# Weighing substitutions in a minibinder for RimI

The target is ribosomal protein S18 acetylase RimI from Lachnospiraceae.

Target sequence: MLEIRDCENYDVAKALILEYSKIKGAESCFITLDKELADLEEFYKGGAILIGYENEKTIATIAIKNIDGNSCEAKRLYIKPEYRGKGYARFLMNEMLNKSRKLGFSEVTFTTKPEVMSVGYGLYQRMGFEETSTKDGVASMRMAL

Starting binder sequence: MEFTLEEVEAAADHIRNFGLPGGPLTPEEEALADAYIKTAFDYYDNKDYDTLYVFLEDFDFQI

This is the structural model for those sequences.
Amino acid sequence: MLEIRDCENYDVAKALILEYSKIKGAESCFITLDKELADLEEFYKGGAILIGYENEKTIATIAIKNIDGNSCEAKRLYIKPEYRGKGYARFLMNEMLNKSRKLGFSEVTFTTKPEVMSVGYGLYQRMGFEETSTKDGVASMRMAL
Amino acid sequence: MEFTLEEVEAAADHIRNFGLPGGPLTPEEEALADAYIKTAFDYYDNKDYDTLYVFLEDFDFQI
């Protein structure tokens, strides 16, 4: 059973984000990776990093970056390969929304590539996210909280 | 929800090429990919499209 906790050890978060950065085809998600990894606590200040556990093993992450106190950006949805196919993406997205509401944000945003990520795009739409723009195959998504 | 064979074949390519590190796969990574692909086709063959959709969501990242 997946359990999600606020990140207590940034080295755990760093390891998961680095693992994600090495996945083929994810390169466009990591334009600011060096800046982010230099100080995760500062980068996600006012937001959160959430860590997914299965039987005390750290297996997944999703993060919430504070943009301006009203809007936040969901980032770094990642599940280790051996833990996929269990419906954990839905659970992580829902827990991210719950945390964003608890932190007092009015809006969650993120970007995705629907041409490559068609199944995930369907999930986001069914959760209530709306596409606000698409440029060069990258969709900007938002949801009022 | 329904899937075509072409969609499941595209998902199989995605499982093997996106969720694993670039470069040659280890025998363990090949076995994991093969098992996931078999599972996806089993759901497709049984017409269990709702389960197949939820299964595939975990492989489809980009945020």
């Amino acid at each position: 059973m997946l359990e999600i906790r606020d990140c207590e050890n940034y080295d755990v978060a760093k390891a998961l984000i680095l693992e994600y950065s090495k996945i083929k085809g994810a390169e466009s998600c990591f334009i600011t990776l060096d800046k982010e990894l230099a100080d995760l606590e500062e980068f996600y200040k006012g937001g959160a990093i959430l860590i997914g556990y299965e039987n005390e093993k750290t297996i997944a992450t999703i993060a919430i970056k504070n943009i301006d106190g009203n809007s936040c950006e969901a980032k770094r949805l990642y599940i280790k390969p051996e833990y996929r196919g269990k419906g954990y993406a839905r659970f992580l997205m829902n827990e991210m929304l719950n945390k964003s509401r608890k932190l007092g944000f009015s809006e969650v945003t993120f970007t995705t590539k629907p041409e490559v990520m068609s199944v995930g795009y369907g999930l986001y739409q069914r959760m209530g996210f709306e596409e606000t723009s698409t440029k060069d195959g990258v969709a900007s998504m938002r949801m009022a909280l | 929800m329904e899937f075509t064979l072409e969609e499941v074949e595209a998902a199989a390519d995605h499982i093997r090429n996106f969720g694993l590190p670039g470069g040659p796969l280890t025998p363990e990574e090949e076995a994991l990919a093969d098992a996931y692909i078999k599972t996806a086709f089993d759901y497709y063959d049984n017409k269990d499209y709702d389960t197949l959709y939820v299964f595939l969501e975990d492989f489809d990242f980009q945020i």

Every structure and outcome here is a computer prediction, with no binding measured.

## 1. F59L

Binder F59, in helix 3, rests against target R84. Can a smaller leucine do the same job?

F59L is predicted to bind worse, so the starting design remains the template, the best design so far, on which each trial builds. Leucine still reaches R84, but binder Q62 loses target K113. A flat ring may suit the arginine better.

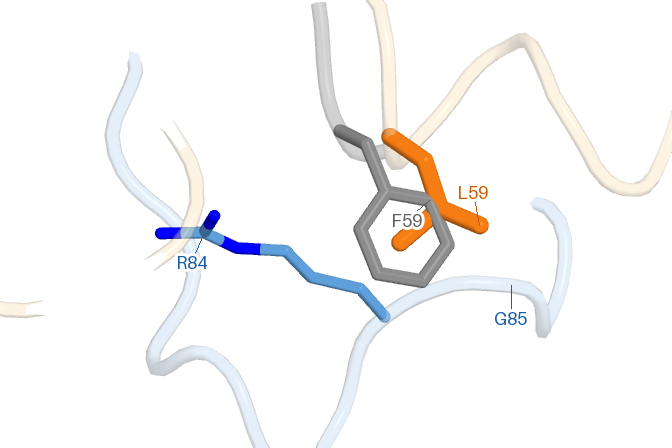
F59L beside target R84 and G85, with the old side chain gray, the new one orange and target residues blue. These views use one predicted model apiece and draw its polar contacts as dashes; only those that persist from model to model count as bonds in the text.

## 2. Y53E

In helix 3, binder Y53 contacts target V119 and R126, hydrogen bonding to both. What happens when Y53E trades its ring for a negative charge?

The modelled interface improves, and this becomes the template. E53 forms a salt bridge with R126, while binder F3 gains V119. Charge pairing probably serves this arginine better than tyrosine's hydrogen bond.

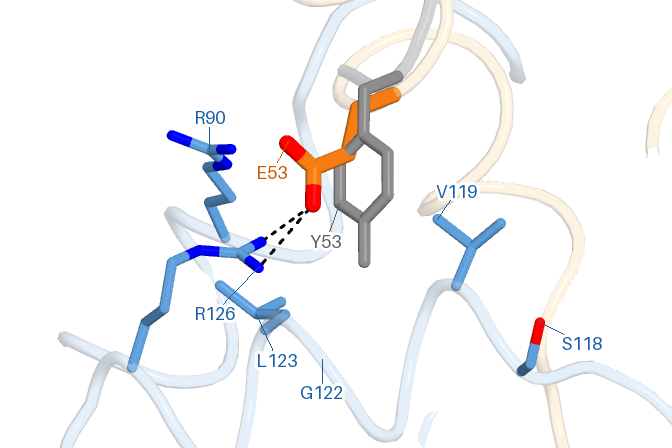
Y53E with target R90, V119 and R126.

## 3. F61Y and I63K

In the binder's tail, F61 touches target Y20, Y78, I79 and R84, while I63 nestles among target A74, K75, L77, M93, F110 and Y124. How do the more polar F61Y and I63K fare together?

The pair comes out behind in the prediction. Y61 hydrogen bonds to R84 and K63 to Y124, but contacts including I79, A74 and M93 disappear. Burying lysine's charge may be costly, though neither substitution is tested alone.

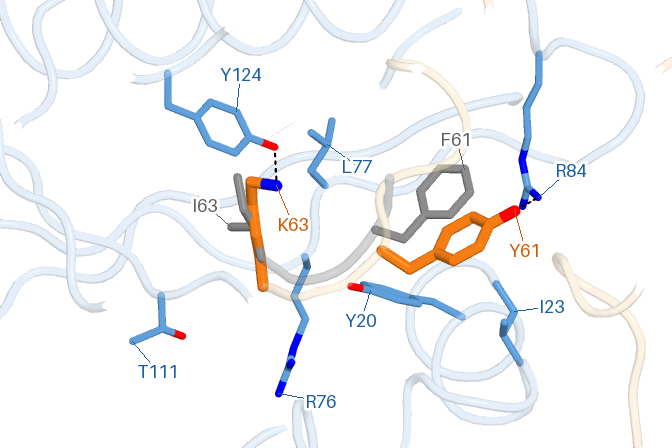
F61Y and I63K among target Y20, L77, R84 and Y124.

## 4. D60L

Binder D60, in helix 3, touches target M117 and hydrogen bonds to the backbone of target G120. Is that bond worth trading for leucine's nonpolar surface?

D60L is expected to make a stronger binder and joins the template. Leucine meets target V116, V119 and L123, and binder M1 and E7 gain contacts as others lapse. This hydrophobic patch likely prefers hydrocarbon to a carboxylate.

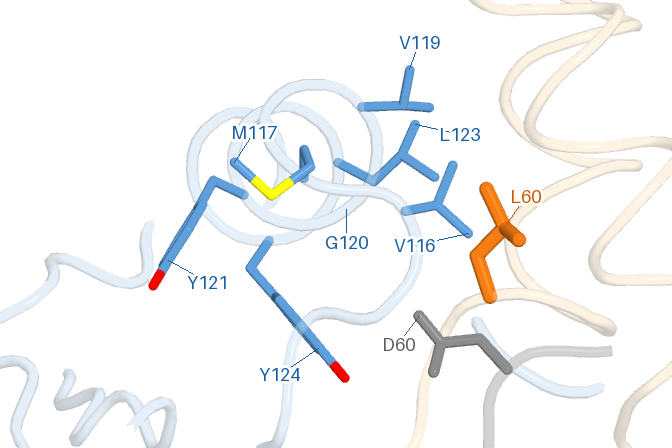
D60L with target V116, V119, G120 and L123.

## 5. F18H

Binder loop residue F18 lies against target G25. Does the smaller, more polar ring of F18H matter?

Predicted binding is about the same, and the template keeps F18. Histidine only grazes target K24, G25 and E115, suggesting that the phenylalanine contact contributes little.

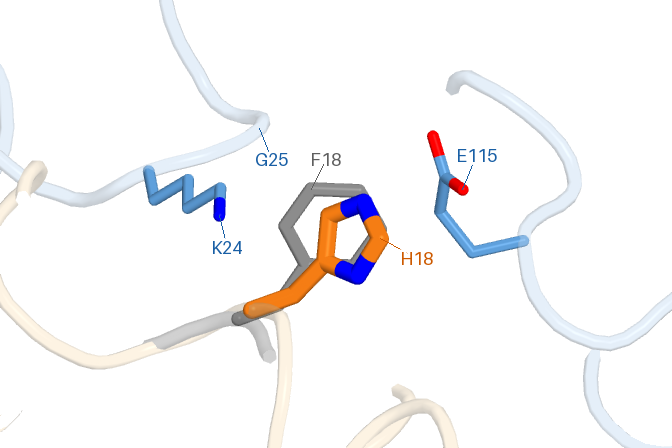
F18H near target K24, G25 and E115.

## 6. Q62T

In the binder's tail, Q62 hydrogen bonds through its backbone to target T112 and Y124. With the backbone doing the bonding, what does Q62T change?

The variant is far less likely to bind, by the model. T62 bonds instead to target Y20, R76 and L77 and touches F110, all partners of binder I63 in the template. Threonine's branching near the backbone may push the tail into a poorer arrangement.

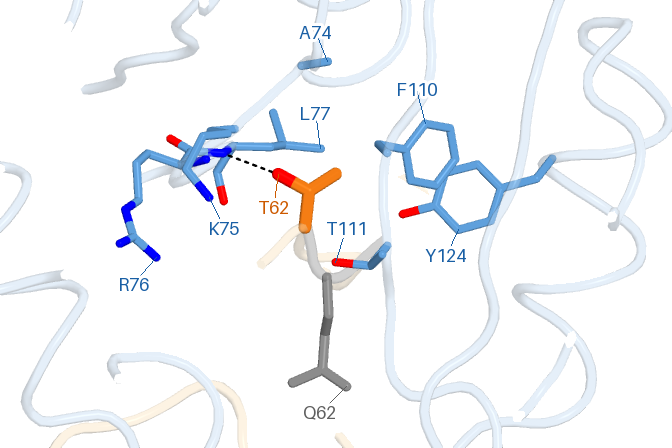
Q62T among target R76, L77, F110 and Y124.

## 7. A10S

Binder A10, in helix 1, just brushes target V116. What does adding a hydroxyl through A10S do?

The prediction hardly moves, and alanine stays. Serine only skims target V116 and M117, apparently finding no partner for its hydroxyl.

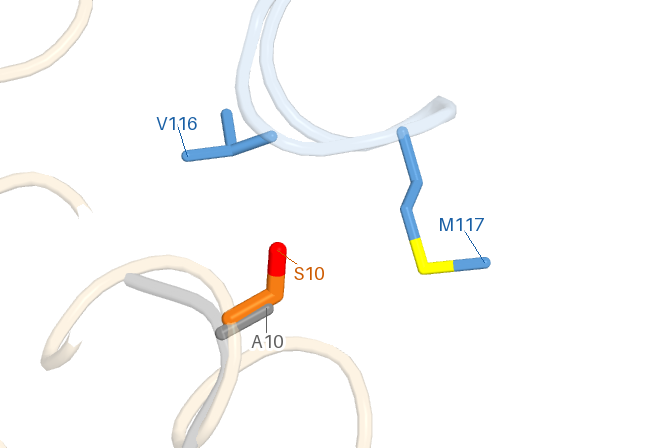
A10S near target V116 and M117.

## 8. G22N

Binder loop residue G22 makes only glancing contact with target K22 and K24. How does G22N, with its polar side chain, compare?

It comes out level in the prediction and is not kept. N22 hydrogen bonds to target E27 and the backbones of K22 and K24. These bonds may merely replace ones to water.

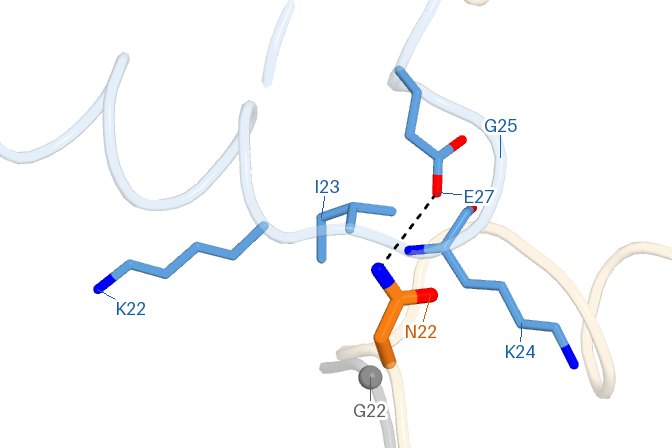
G22N with target K22, K24 and E27.

## 9. L32R

In helix 2, binder L32 leans on target P81 and E82. What comes of L32R placing a positive charge beside that glutamate?

Expected binding is essentially unchanged, so leucine remains. Arginine touches the same residues without forming a salt bridge, which may explain why its charge adds nothing.

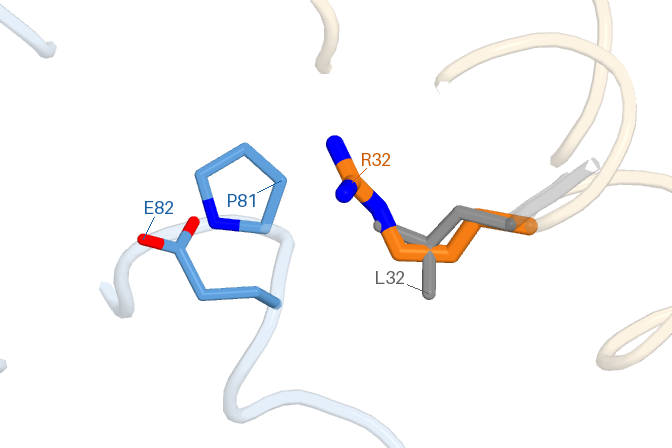
L32R beside target P81 and E82.

## 10. I63L

Binder I63 occupies the pocket lined by target A74, L77, M93, F110 and Y124. Does that pocket distinguish isoleucine from its isomer?

I63L is about as likely to bind, by the model, and the template stands. Leucine keeps the packing, though a backbone bond to L77 lapses. Hydrophobic character seems to matter more than exact branching.

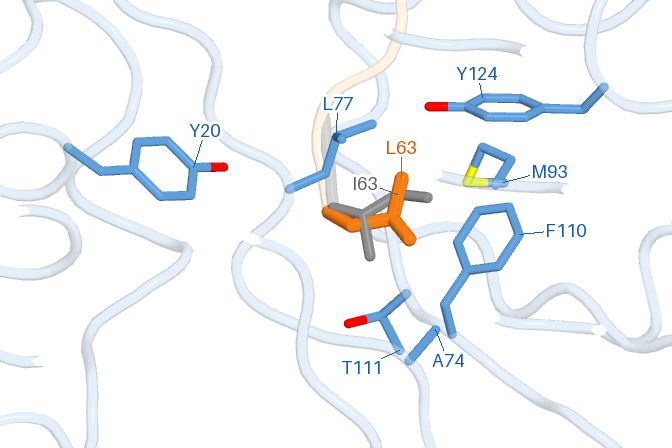
I63L among target A74, L77, M93 and F110.

## 11. E53V and L60Y

Binder E53 now forms salt bridges with target R90 and R126, while binder L60 covers target V116, V119 and L123. How does helix 3 respond to E53V with L60Y?

The modelled interface deteriorates. Valine loses the salt bridges, and tyrosine leaves V116 and L123 for target M117 and G120. Lost charge pairing, a poorer hydrophobic fit or both could be responsible.

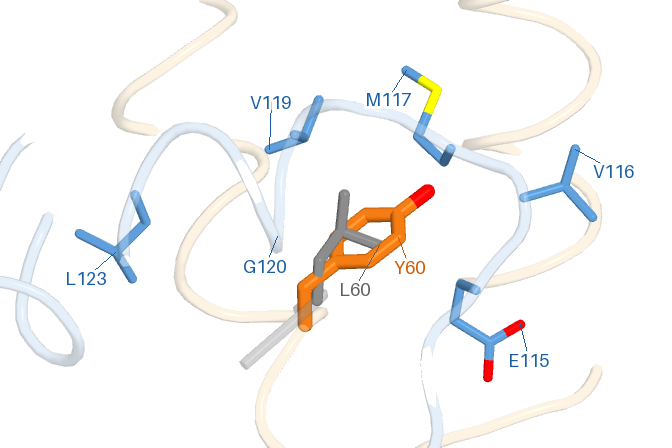
L60Y with target M117, V119 and G120.

## 12. Q62H

The backbone of binder Q62 ties the tail to target T112 and Y124. What follows when Q62H puts a ring here?

Predicted binding holds steady, and glutamine stays. Histidine preserves those bonds and adds contact with target Y20 and A26. Set beside Q62T, this suggests that backbone placement counts for more than extra packing.

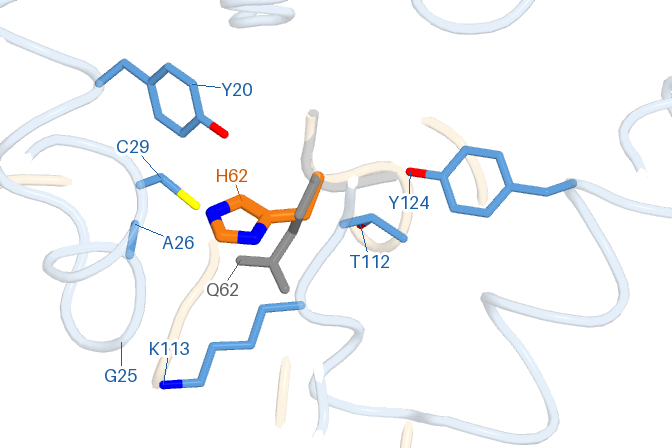
Q62H with target Y20, A26, T112 and Y124.

## 13. E57M

Binder E57, in helix 3, lies against target L123 and forms a salt bridge with target R90. Does removing its charge through E57M register?

The model sees little difference, and the template is unchanged. Methionine touches both residues and binder V54 gains R90, although binder E53 also loses its bridge to that arginine. Nonpolar contact may offset the lost charge pairing.

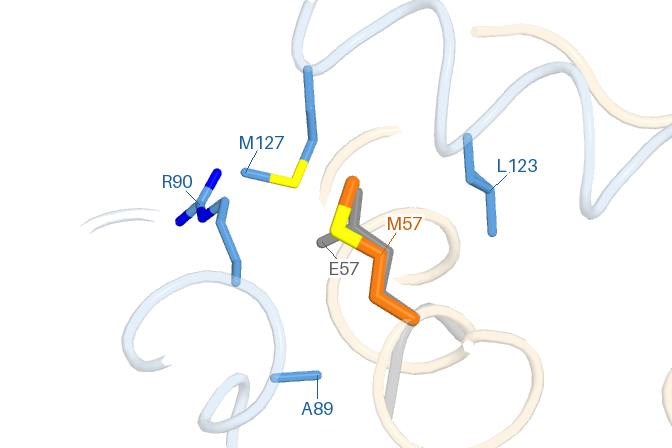
E57M beside target R90 and L123.

## 14. I63F

Binder I63 is enclosed by target residues including L77, M93 and F110. Is there room for the aromatic ring of I63F?

The two designs roughly tie in the prediction, so isoleucine remains. Phenylalanine retains the contacts and also reaches target I62. The pocket appears to accept extra bulk without rewarding it.

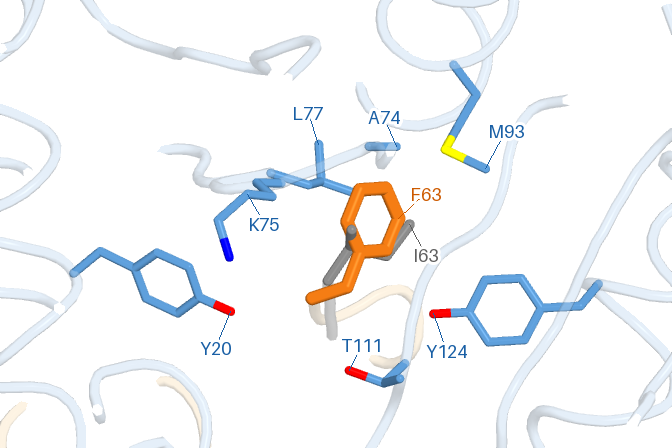
I63F among target A74, L77, M93 and Y124.

## 15. L20F

Binder loop residue L20 touches target P81 and shares a backbone hydrogen bond with target K24. How does a ring fare here?

L20F comes out ahead in the prediction and enters the template. F20 keeps P81 but loses the K24 bond, while binder P21 gains target E19 and binder M1 gains target L123. Aromatic rings often stack well on proline, which may contribute alongside a resettled loop.

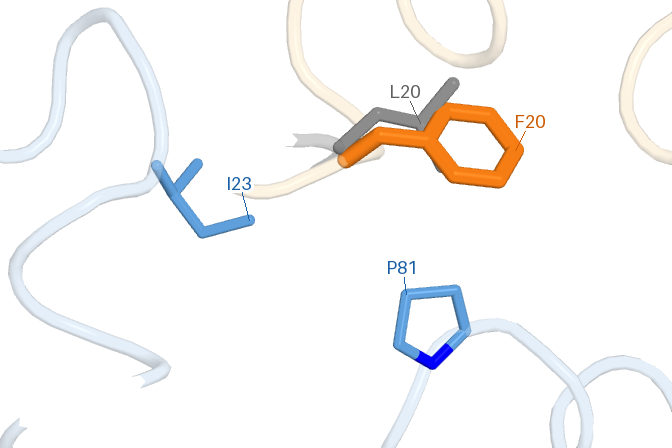
L20F with target I23 and P81.

## 16. F61R

In the current template, binder F61 sits among target L77, M93, L123, Y124 and M127. Can the long, charged side chain of F61R take its place?

This variant is expected to be a weaker binder. Arginine makes only faint contact with target E115 and Y124, and binder M1 and E7 lose contacts too. The hydrophobic pocket probably cannot accommodate the charge.

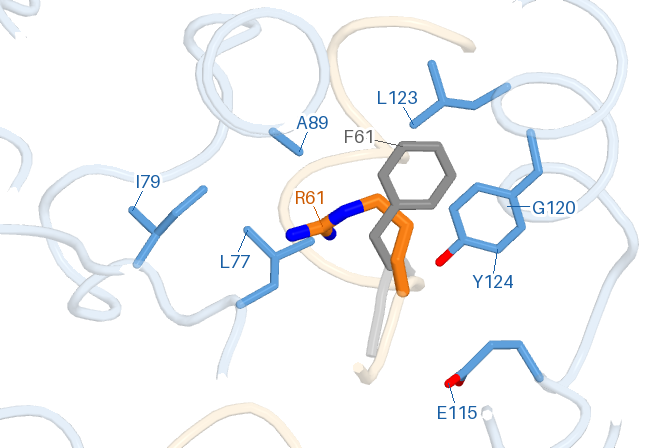
F61R near target L77, E115, L123 and Y124.

## 17. F18H and G19T

In the binder's loop, F18 touches target K24 and G25, and the backbone of G19 hydrogen bonds to target R84. What do F18H and G19T do together?

The pair is predicted to bind better, and both pass into the template. H18 hydrogen bonds to the K24 backbone, while T19 exchanges the R84 bond for packing against target P81 and R84. F18H alone makes no difference on an earlier template, so threonine or the combination may be responsible.

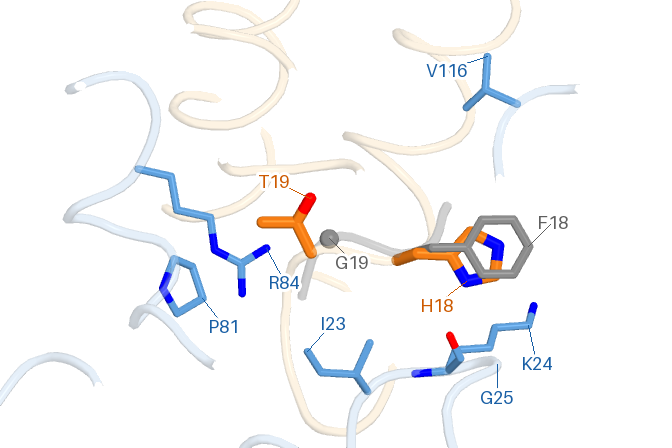
F18H and G19T with target K24, G25, P81 and R84.

## 18. E6D

Binder E6, in helix 1, scarcely reaches target M117. Does shortening it through E6D have an effect?

The modelled interface is no better or worse, and glutamate stays. Aspartate has no lasting target contact, as might be expected at a peripheral position.

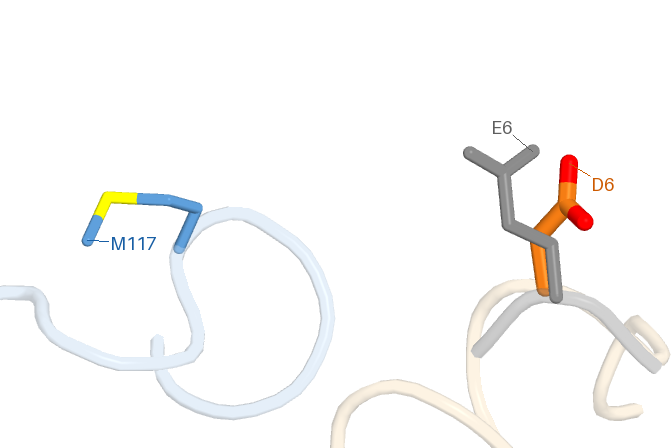
E6D near target M117.

## 19. E7V

Also in helix 1, binder E7 rests on target V119. What happens when E7V offers that valine a hydrophobic partner?

Predicted binding is much the same, so the substitution is not kept. V7 holds V119, but binder F3 and L60 lose it, perhaps cancelling any benefit.

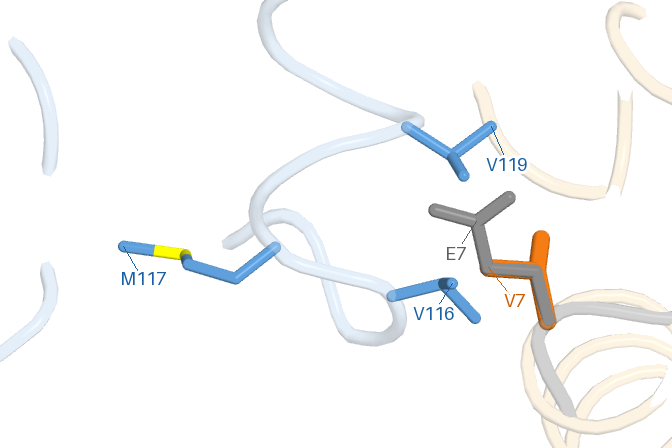
E7V with target V116, M117 and V119.

## What the predictions favor

The best design carries F18H, G19T, L20F, Y53E and D60L, and is predicted to bind far better than the start, with a confidently modelled interface.

Final binder sequence: MEFTLEEVEAAADHIRNHTFPGGPLTPEEEALADAYIKTAFDYYDNKDYDTLEVFLEDFLFQI

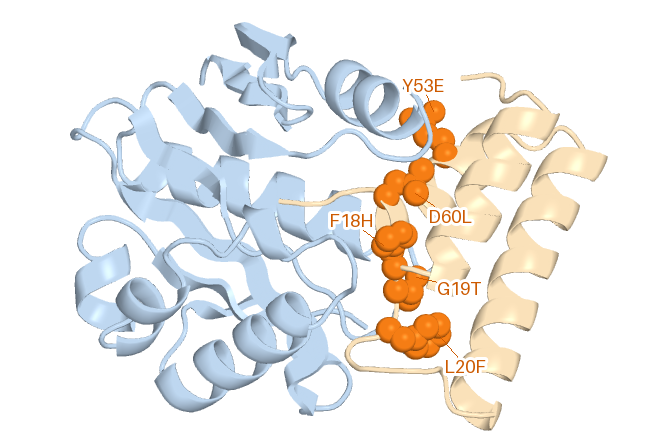
The whole final complex, with the target pale blue, the binder pale orange and side chains that differ from the start as orange spheres.

The predictions favor an interface carried by binder helix 3 and the tail. They prefer phenylalanine to leucine at 59, leucine to aspartate at 60, and phenylalanine to arginine at 61. The pocket around 63 accepts isoleucine, leucine or phenylalanine. Glutamine or histidine at 62 preserves the tail's backbone bonds, and glutamate at 53 pairs with target R90 and R126. Binder D58 hydrogen bonds to the backbone of target G85 through A89, though no trial tests its importance.

In the binder's loop, the model favors phenylalanine at 20 against target P81, with H18 and T19 as a pair. The substitutions tried at binder positions 6, 7, 10, 22, 32 and 57 matter little. The predictions argue most strongly against threonine at 62, and also against positive charge in the tail's hydrophobic pockets, although I63K is tested only alongside F61Y. They likewise disfavor combining E53V with L60Y.